User: An arginine on one helix of the target has three hydrophobic binder side chains resting against it. The target is the regulator of nucleoside diphosphate kinase from Alphaproteobacteria, and the binder is a 70-residue minibinder.

Target sequence: MSAPTSQEPPIVLDAAWSDRLEELAAVAIRRGLGTVGDRLMAEVARATVLPSAEMPADVVNIGSAVRYRDEVSGREHSVSLVLPQNVDIDRGRISVLTPVGAALIGLRTGATIGWETREGEERRLTVLEVTPAK

Starting binder: SLLRIFQLYGAIERTKNMIRAYERYFKREGPNASPQAIKIYKTLLEILPFLQRELKKAKEEYEREEGGDQ

How do they fit together?

Expert: That arginine is target R30, met by I47, F50 and L51 on binder helix 2. The same helix covers target E22, M41 and A45, while binder helix 1 reaches target D38 and the loop before it. The structures, and every gain, loss or lack of change described here, are computed rather than measured. Each design is compared with the parent sequence, the best so far, and all mutations are in the binder.

User: What does M18T+K39N do?

Expert: Computed binding goes down. In the parent sequence, M18 on helix 1 lies against target D38, and K39 on helix 2 forms salt bridges with target D19 and E22. The design has no reliable pose, but neutral asparagine cannot make those bridges, which may contribute.

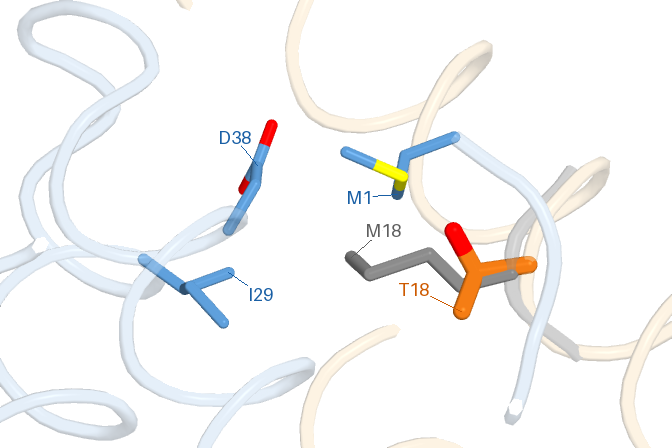
M18T is overlaid on the parent pose near target M1, I29 and D38, with the old side chain gray, the new one orange and target residues blue. The close-ups each come from a single predicted structure, whose polar contacts are dashed; the description keeps to bonds found in a majority of the models.

User: And R14K+T43K?

Expert: The pair is computed to be unfavorable. R14 on helix 1 pairs with target D38 and hydrogen-bonds to the backbone of target G34, while T43 on helix 2 hydrogen-bonds to target E22. The new contacts are uncertain. Lysine suits acidic neighbors in charge, so the trouble may be geometry.

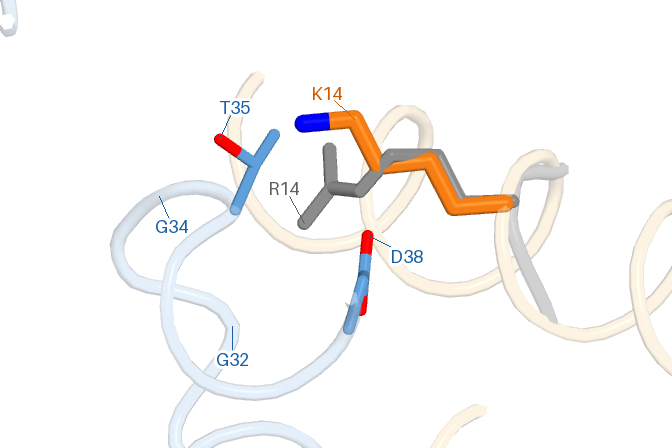
R14K is overlaid on the parent pose beside target G34, T35 and D38.

User: How does R4Q+M18R fare?

Expert: It lowers computed binding. R4 on helix 1 normally donates a hydrogen bond to the backbone of target R31, which a shorter glutamine might not reach. Arginine at 18 could in principle pair with target D38, but no dependable structure supports that.

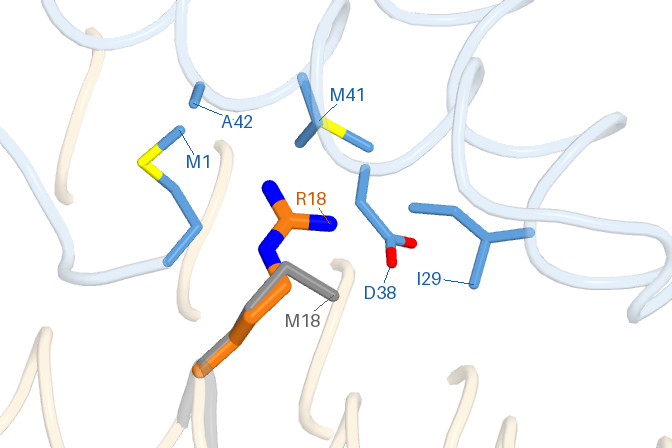
M18R is placed on the parent pose near target I29, D38 and M41.

User: What about K39V+I47A?

Expert: Computed binding drops. I47 nestles against target A26, I29 and R30, and alanine offers much less surface, while valine removes the charge at 39. The binder cannot be placed with confidence, and either loss could be responsible.

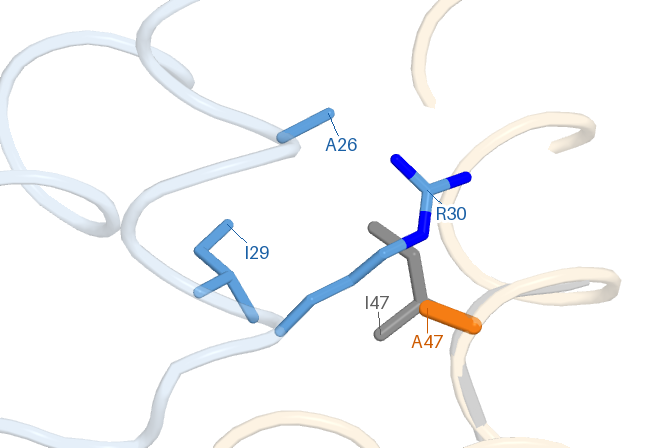
I47A is shown on the parent pose with target A26, I29 and R30.

User: What happens with Y22F+I40V?

Expert: Computed binding goes up sharply, and this becomes the parent sequence. On helix 1, F22 keeps tyrosine's contacts with target A3, P4 and A45. On helix 2, V40 retains target M41 and A45 but gives up target E22 and V44. Elsewhere, M18 gains target M1 and Q36 gains target V49. Shedding a hydroxyl and a methylene may let the binder settle better on this largely nonpolar patch, though neither mutation can be credited alone.

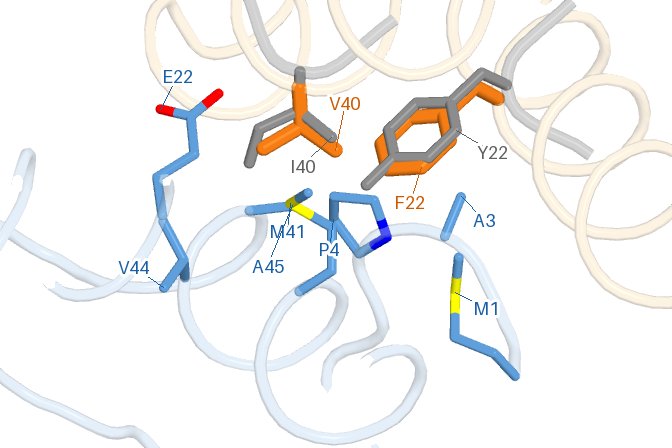
I40V and Y22F appear with target A3, P4, E22, M41, V44 and A45.

User: How about K39H+L51W?

Expert: This is computed to be strongly unfavorable, and the predicted arrangement is unreliable. Histidine is shorter than lysine and mostly neutral, so it probably serves target D19 and E22 poorly. Tryptophan may also be too bulky where L51 meets target R30.

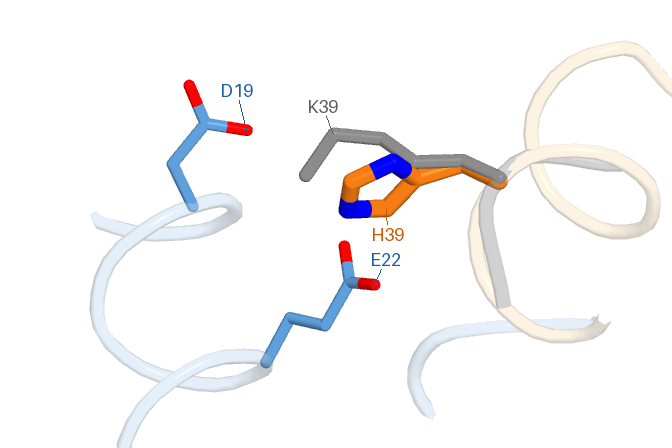
K39H is overlaid on the parent pose next to target D19 and E22.

User: And R4H+I47V?

Expert: Computed binding falls steeply. With no trustworthy pose, the reasons are inferences: histidine may fall short of the target R31 backbone, and valine may underfill the space beside target A26, I29 and R30.

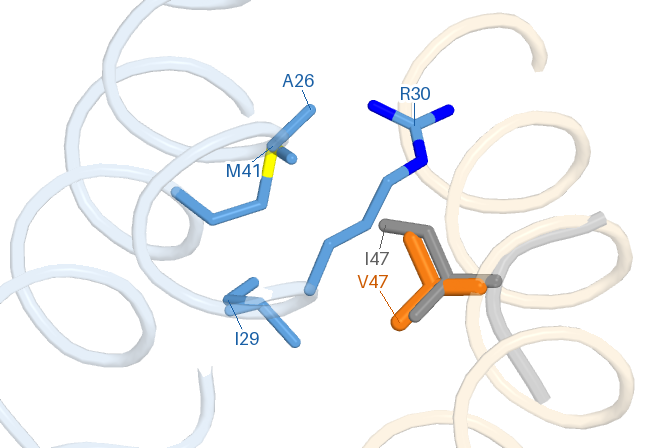
I47V is set on the parent pose among target A26, I29, R30 and M41.

User: What comes of Q36W+F50W?

Expert: Computed binding goes down a long way. On helix 2, Q36 touches target A45 and V49, whereas W36 touches target S18, D19 and V49. W50 stays against target R30, as F50 does. However, R4 and R14 lose their hydrogen bonds to the target backbone, and K39 loses its packing against target E22, suggesting that the larger rings shift the binder.

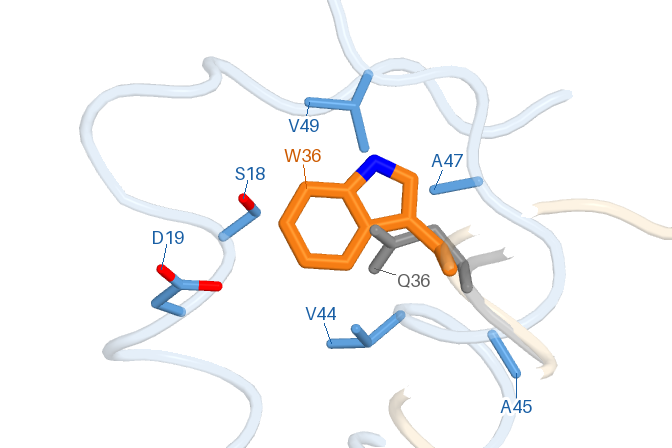
Q36W is shown with target S18, D19, A45 and V49.

User: What does I47Q+L51K give?

Expert: It is computed to be very unfavorable. Two hydrophobic residues lying against target R30 become polar, and one brings a positive charge toward that arginine. Lost packing and repulsion are plausible, although the new contacts cannot be established.

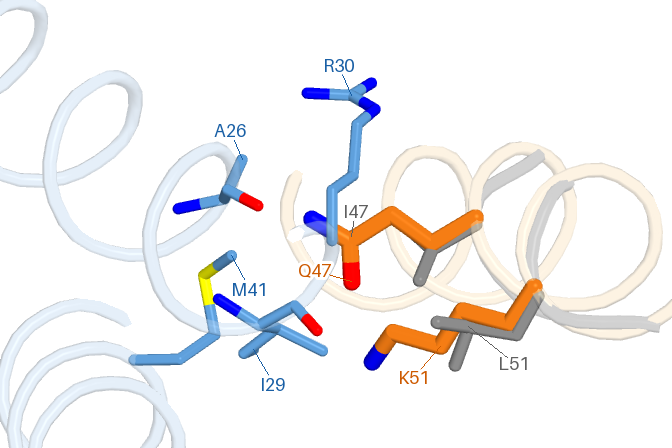
I47Q and L51K are overlaid on the parent pose near target A26, I29 and R30.

User: And A21K+I47T?

Expert: Computed binding declines. Position 21 on helix 1 trades target A3 for target M1. T47 keeps target I29 but loses target A26 and R30, so a smaller, more polar side chain appears to cover this patch less well.

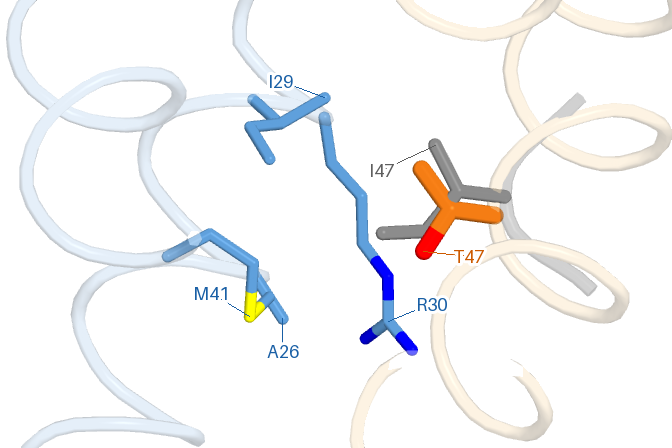
I47T appears beside target A26, I29, R30 and M41.

User: How does A11G+V40M compare?

Expert: Computed binding is far lower. A11 on helix 1 grazes target I29 and G32, while glycine makes no lasting contact and generally destabilizes helices. M40 keeps target M41 and A45 and adds target E22, but T43 loses its hydrogen bond to that glutamate, perhaps through crowding. M18 and Q36 each lose some packing too, although R14 gains packing against target D38.

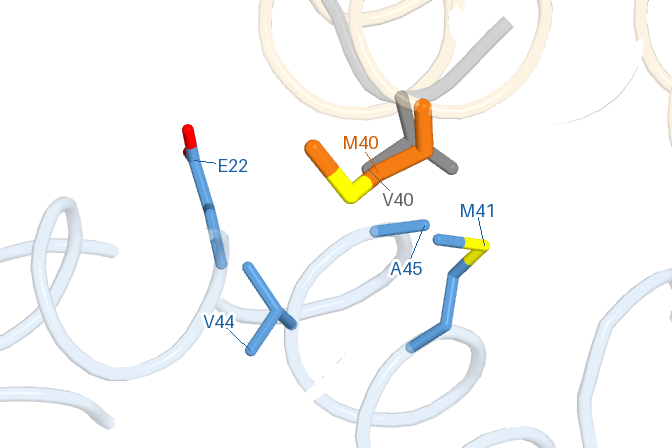
V40M is shown among target E22, M41, V44 and A45.

User: What about Y9Q+E61K?

Expert: The pair is computed to be favorable, and it joins Y22F+I40V in the parent sequence. Neither position 9 on helix 1 nor 61 on helix 2 holds a steady contact with the target, before or after. M18 loses target M1 and A21 loses target A3, so the contacts do not explain the gain.

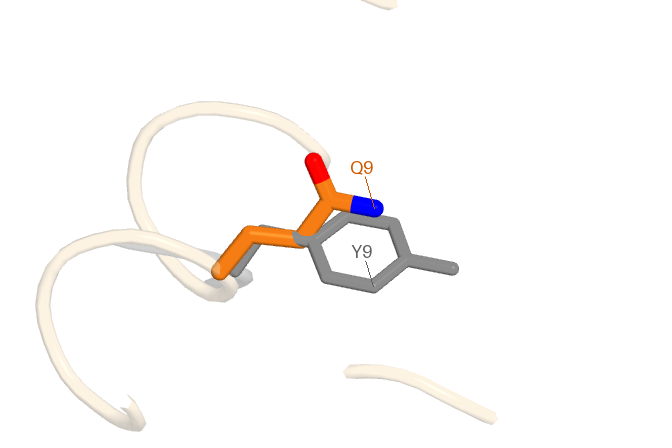
Y9Q is shown with no target residue near enough to draw.

User: And E46I+L51F?

Expert: Computed binding goes down heavily, with no dependable pose. E46 on helix 2 only brushes target R30, but its negative charge may complement that arginine. Phenylalanine might also fit against it less comfortably than the smaller L51.

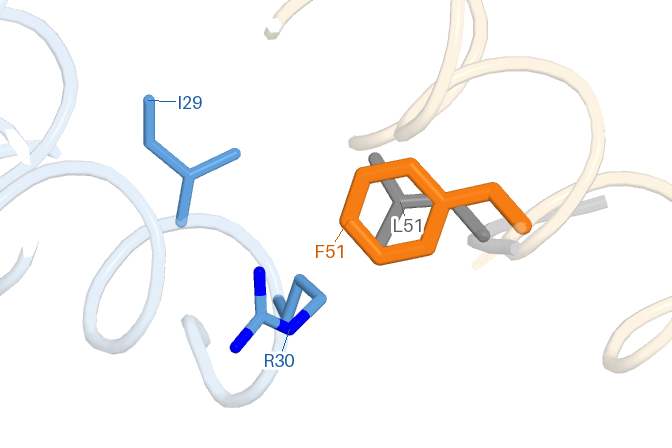
L51F appears with target I29 and R30.

User: What is the effect of R14N+A37M?

Expert: It is computed to be highly unfavorable. R14 engages target G34, T35 and D38, a span that short, neutral asparagine is unlikely to cover. A37 on helix 2 skims target A45, where methionine may lack room. How this design sits is unresolved.

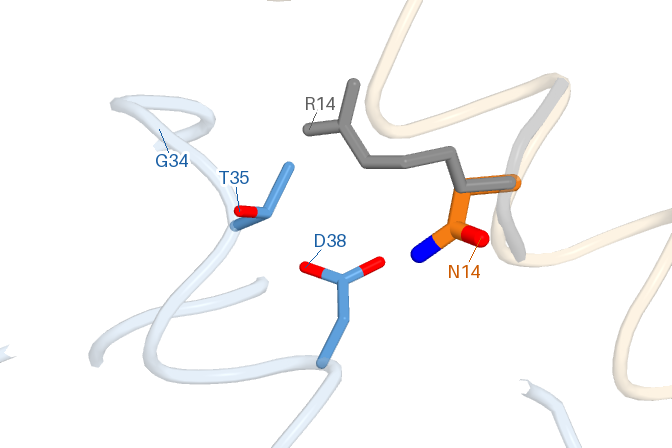
R14N is laid on the parent pose beside target G34, T35 and D38.

User: And R14Y+L44V?

Expert: There is a large fall in computed binding. Y14 still lies against target T35 and D38, but the salt bridge and backbone hydrogen bond are gone. On helix 2, L44 lightly touches target I29 and M41, and valine reaches only the latter. M18 gains target M41 and L51 gains target I29, while K39 loses packing against target E22. Extra packing seems a poor substitute for arginine's polar bonds.

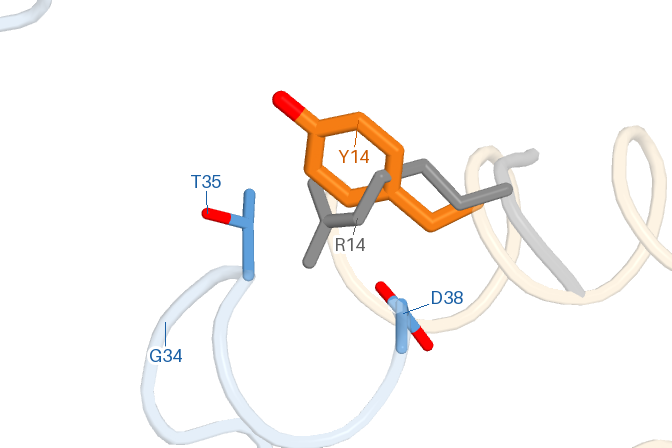
R14Y is shown with target G34, T35 and D38.

User: How does A37L+E46R do?

Expert: Computed binding drops sharply, and the binder's placement is doubtful. Leucine may crowd target A45, which alanine only just reaches, and arginine at 46 puts a like charge near target R30.

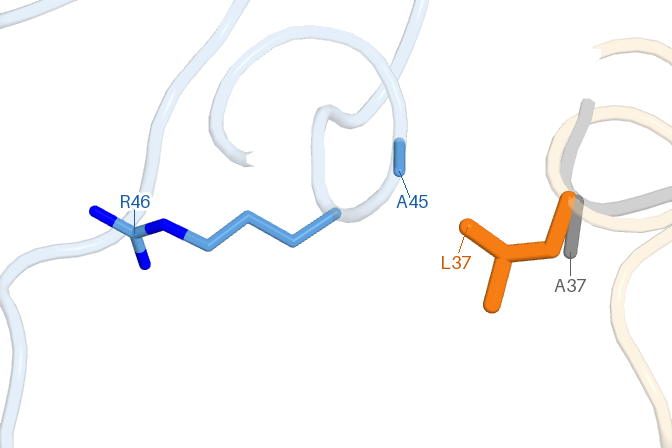
A37L appears next to target A45 and R46.

User: What about R4M+M18Q?

Expert: This design is computed to be unfavorable. Methionine's side chain cannot donate R4's hydrogen bond to target R31 and finds no stable contact. M18 rests against target S2 and D38, whereas Q18 merely grazes the aspartate. Both changes plausibly loosen helix 1's hold.

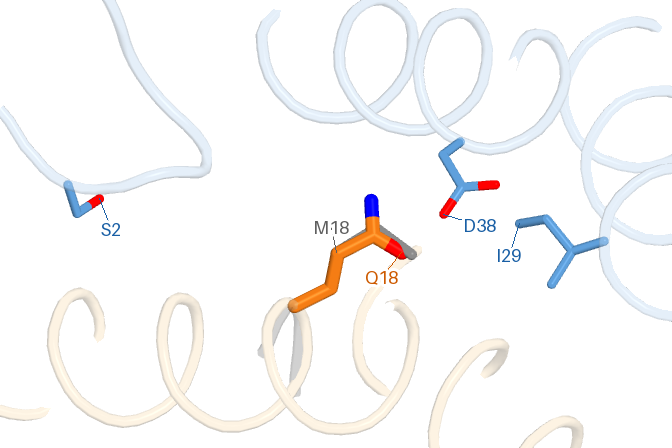
M18Q is shown near target S2, I29 and D38.

User: And Q7H+R14W?

Expert: Computed binding goes down greatly. Q7 on helix 1 makes only glancing contact with target G32 and L33, while tryptophan at 14 cannot form the salt bridge to target D38. That is the likelier cause, but no reliable structure confirms it.

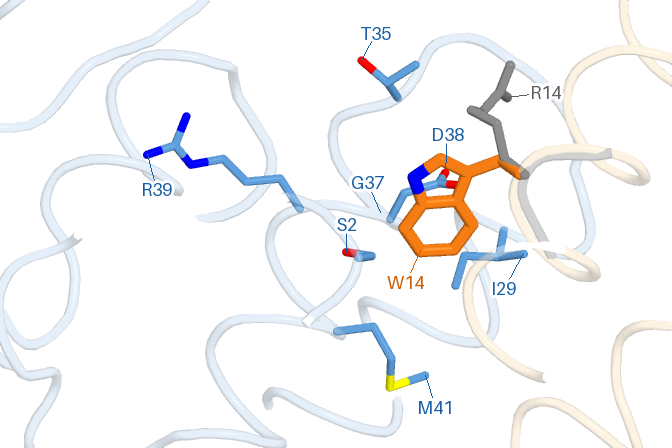
R14W is overlaid on the parent pose near target T35, G37, D38 and R39.

User: What does A11L+A21P do?

Expert: It is computed to be strongly unfavorable. L11 presses on target G32, which alanine hardly reaches, and P21 meets target A3 where A21 has no steady partner. M18 also gains target I29. Yet R4 loses its bond to target R31, and R14 its packing against target T35. Leucine may push the target loop away, and proline may distort helix 1.

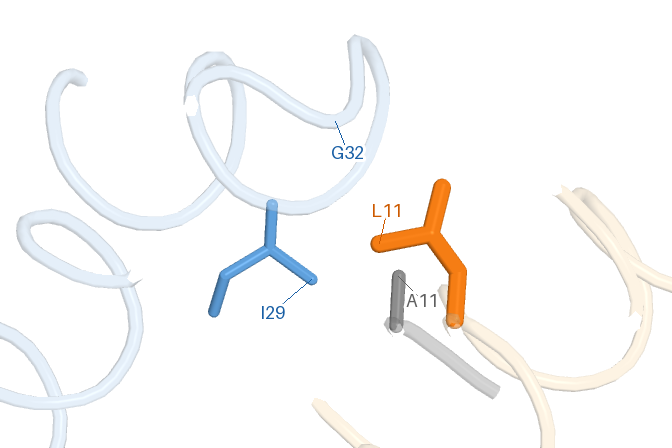
A11L appears beside target I29 and G32.

User: Which design is best overall?

Expert: The one carrying Y9Q+Y22F+I40V+E61K, whose computed binding is far above the start and whose interface is confidently predicted.

Final binder: SLLRIFQLQGAIERTKNMIRAFERYFKREGPNASPQAIKVYKTLLEILPFLQRELKKAKEKYEREEGGDQ

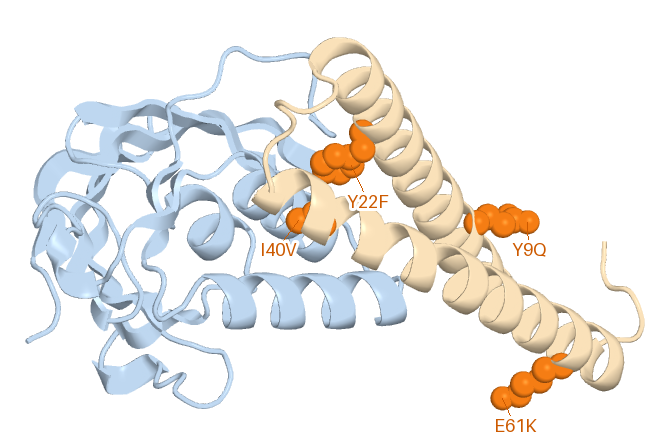
The whole final complex has the target in pale blue, the binder in pale orange and the side chains of Y9Q+Y22F+I40V+E61K as orange spheres.

User: So what does this target want from a binder?

Expert: The predictions favor polar anchors around closely fitted hydrophobic side chains. Since the mutations come in pairs, each single-position preference is an inference.

On helix 1, they favor arginine at 14 for target D38 and the G34 backbone, arginine at 4 for the target R31 backbone, and methionine at 18 against target S2 and D38. On helix 2, they favor lysine at 39 for target D19 and E22, with threonine at 43 hydrogen-bonding to the same glutamate.

For packing, F22 and V40 together suit the patch at target M41 and A45, with Q36 alongside on target A45 and V49. Isoleucine at 47 spans target A26, I29 and R30, and F50 and L51 complete the cover of that arginine. Q9 and K61 are favored jointly, for reasons the interface does not reveal.

The predictions argue against replacing the charged anchors, shrinking 47 or making it polar, and putting positive charge near target R30. They also disfavor designs with glycine at 11, proline at 21, or more bulk at 11, 36, 37, 40, 50 or 51. Added contact tends not to pay when it comes with the loss of an existing hydrogen bond or salt bridge.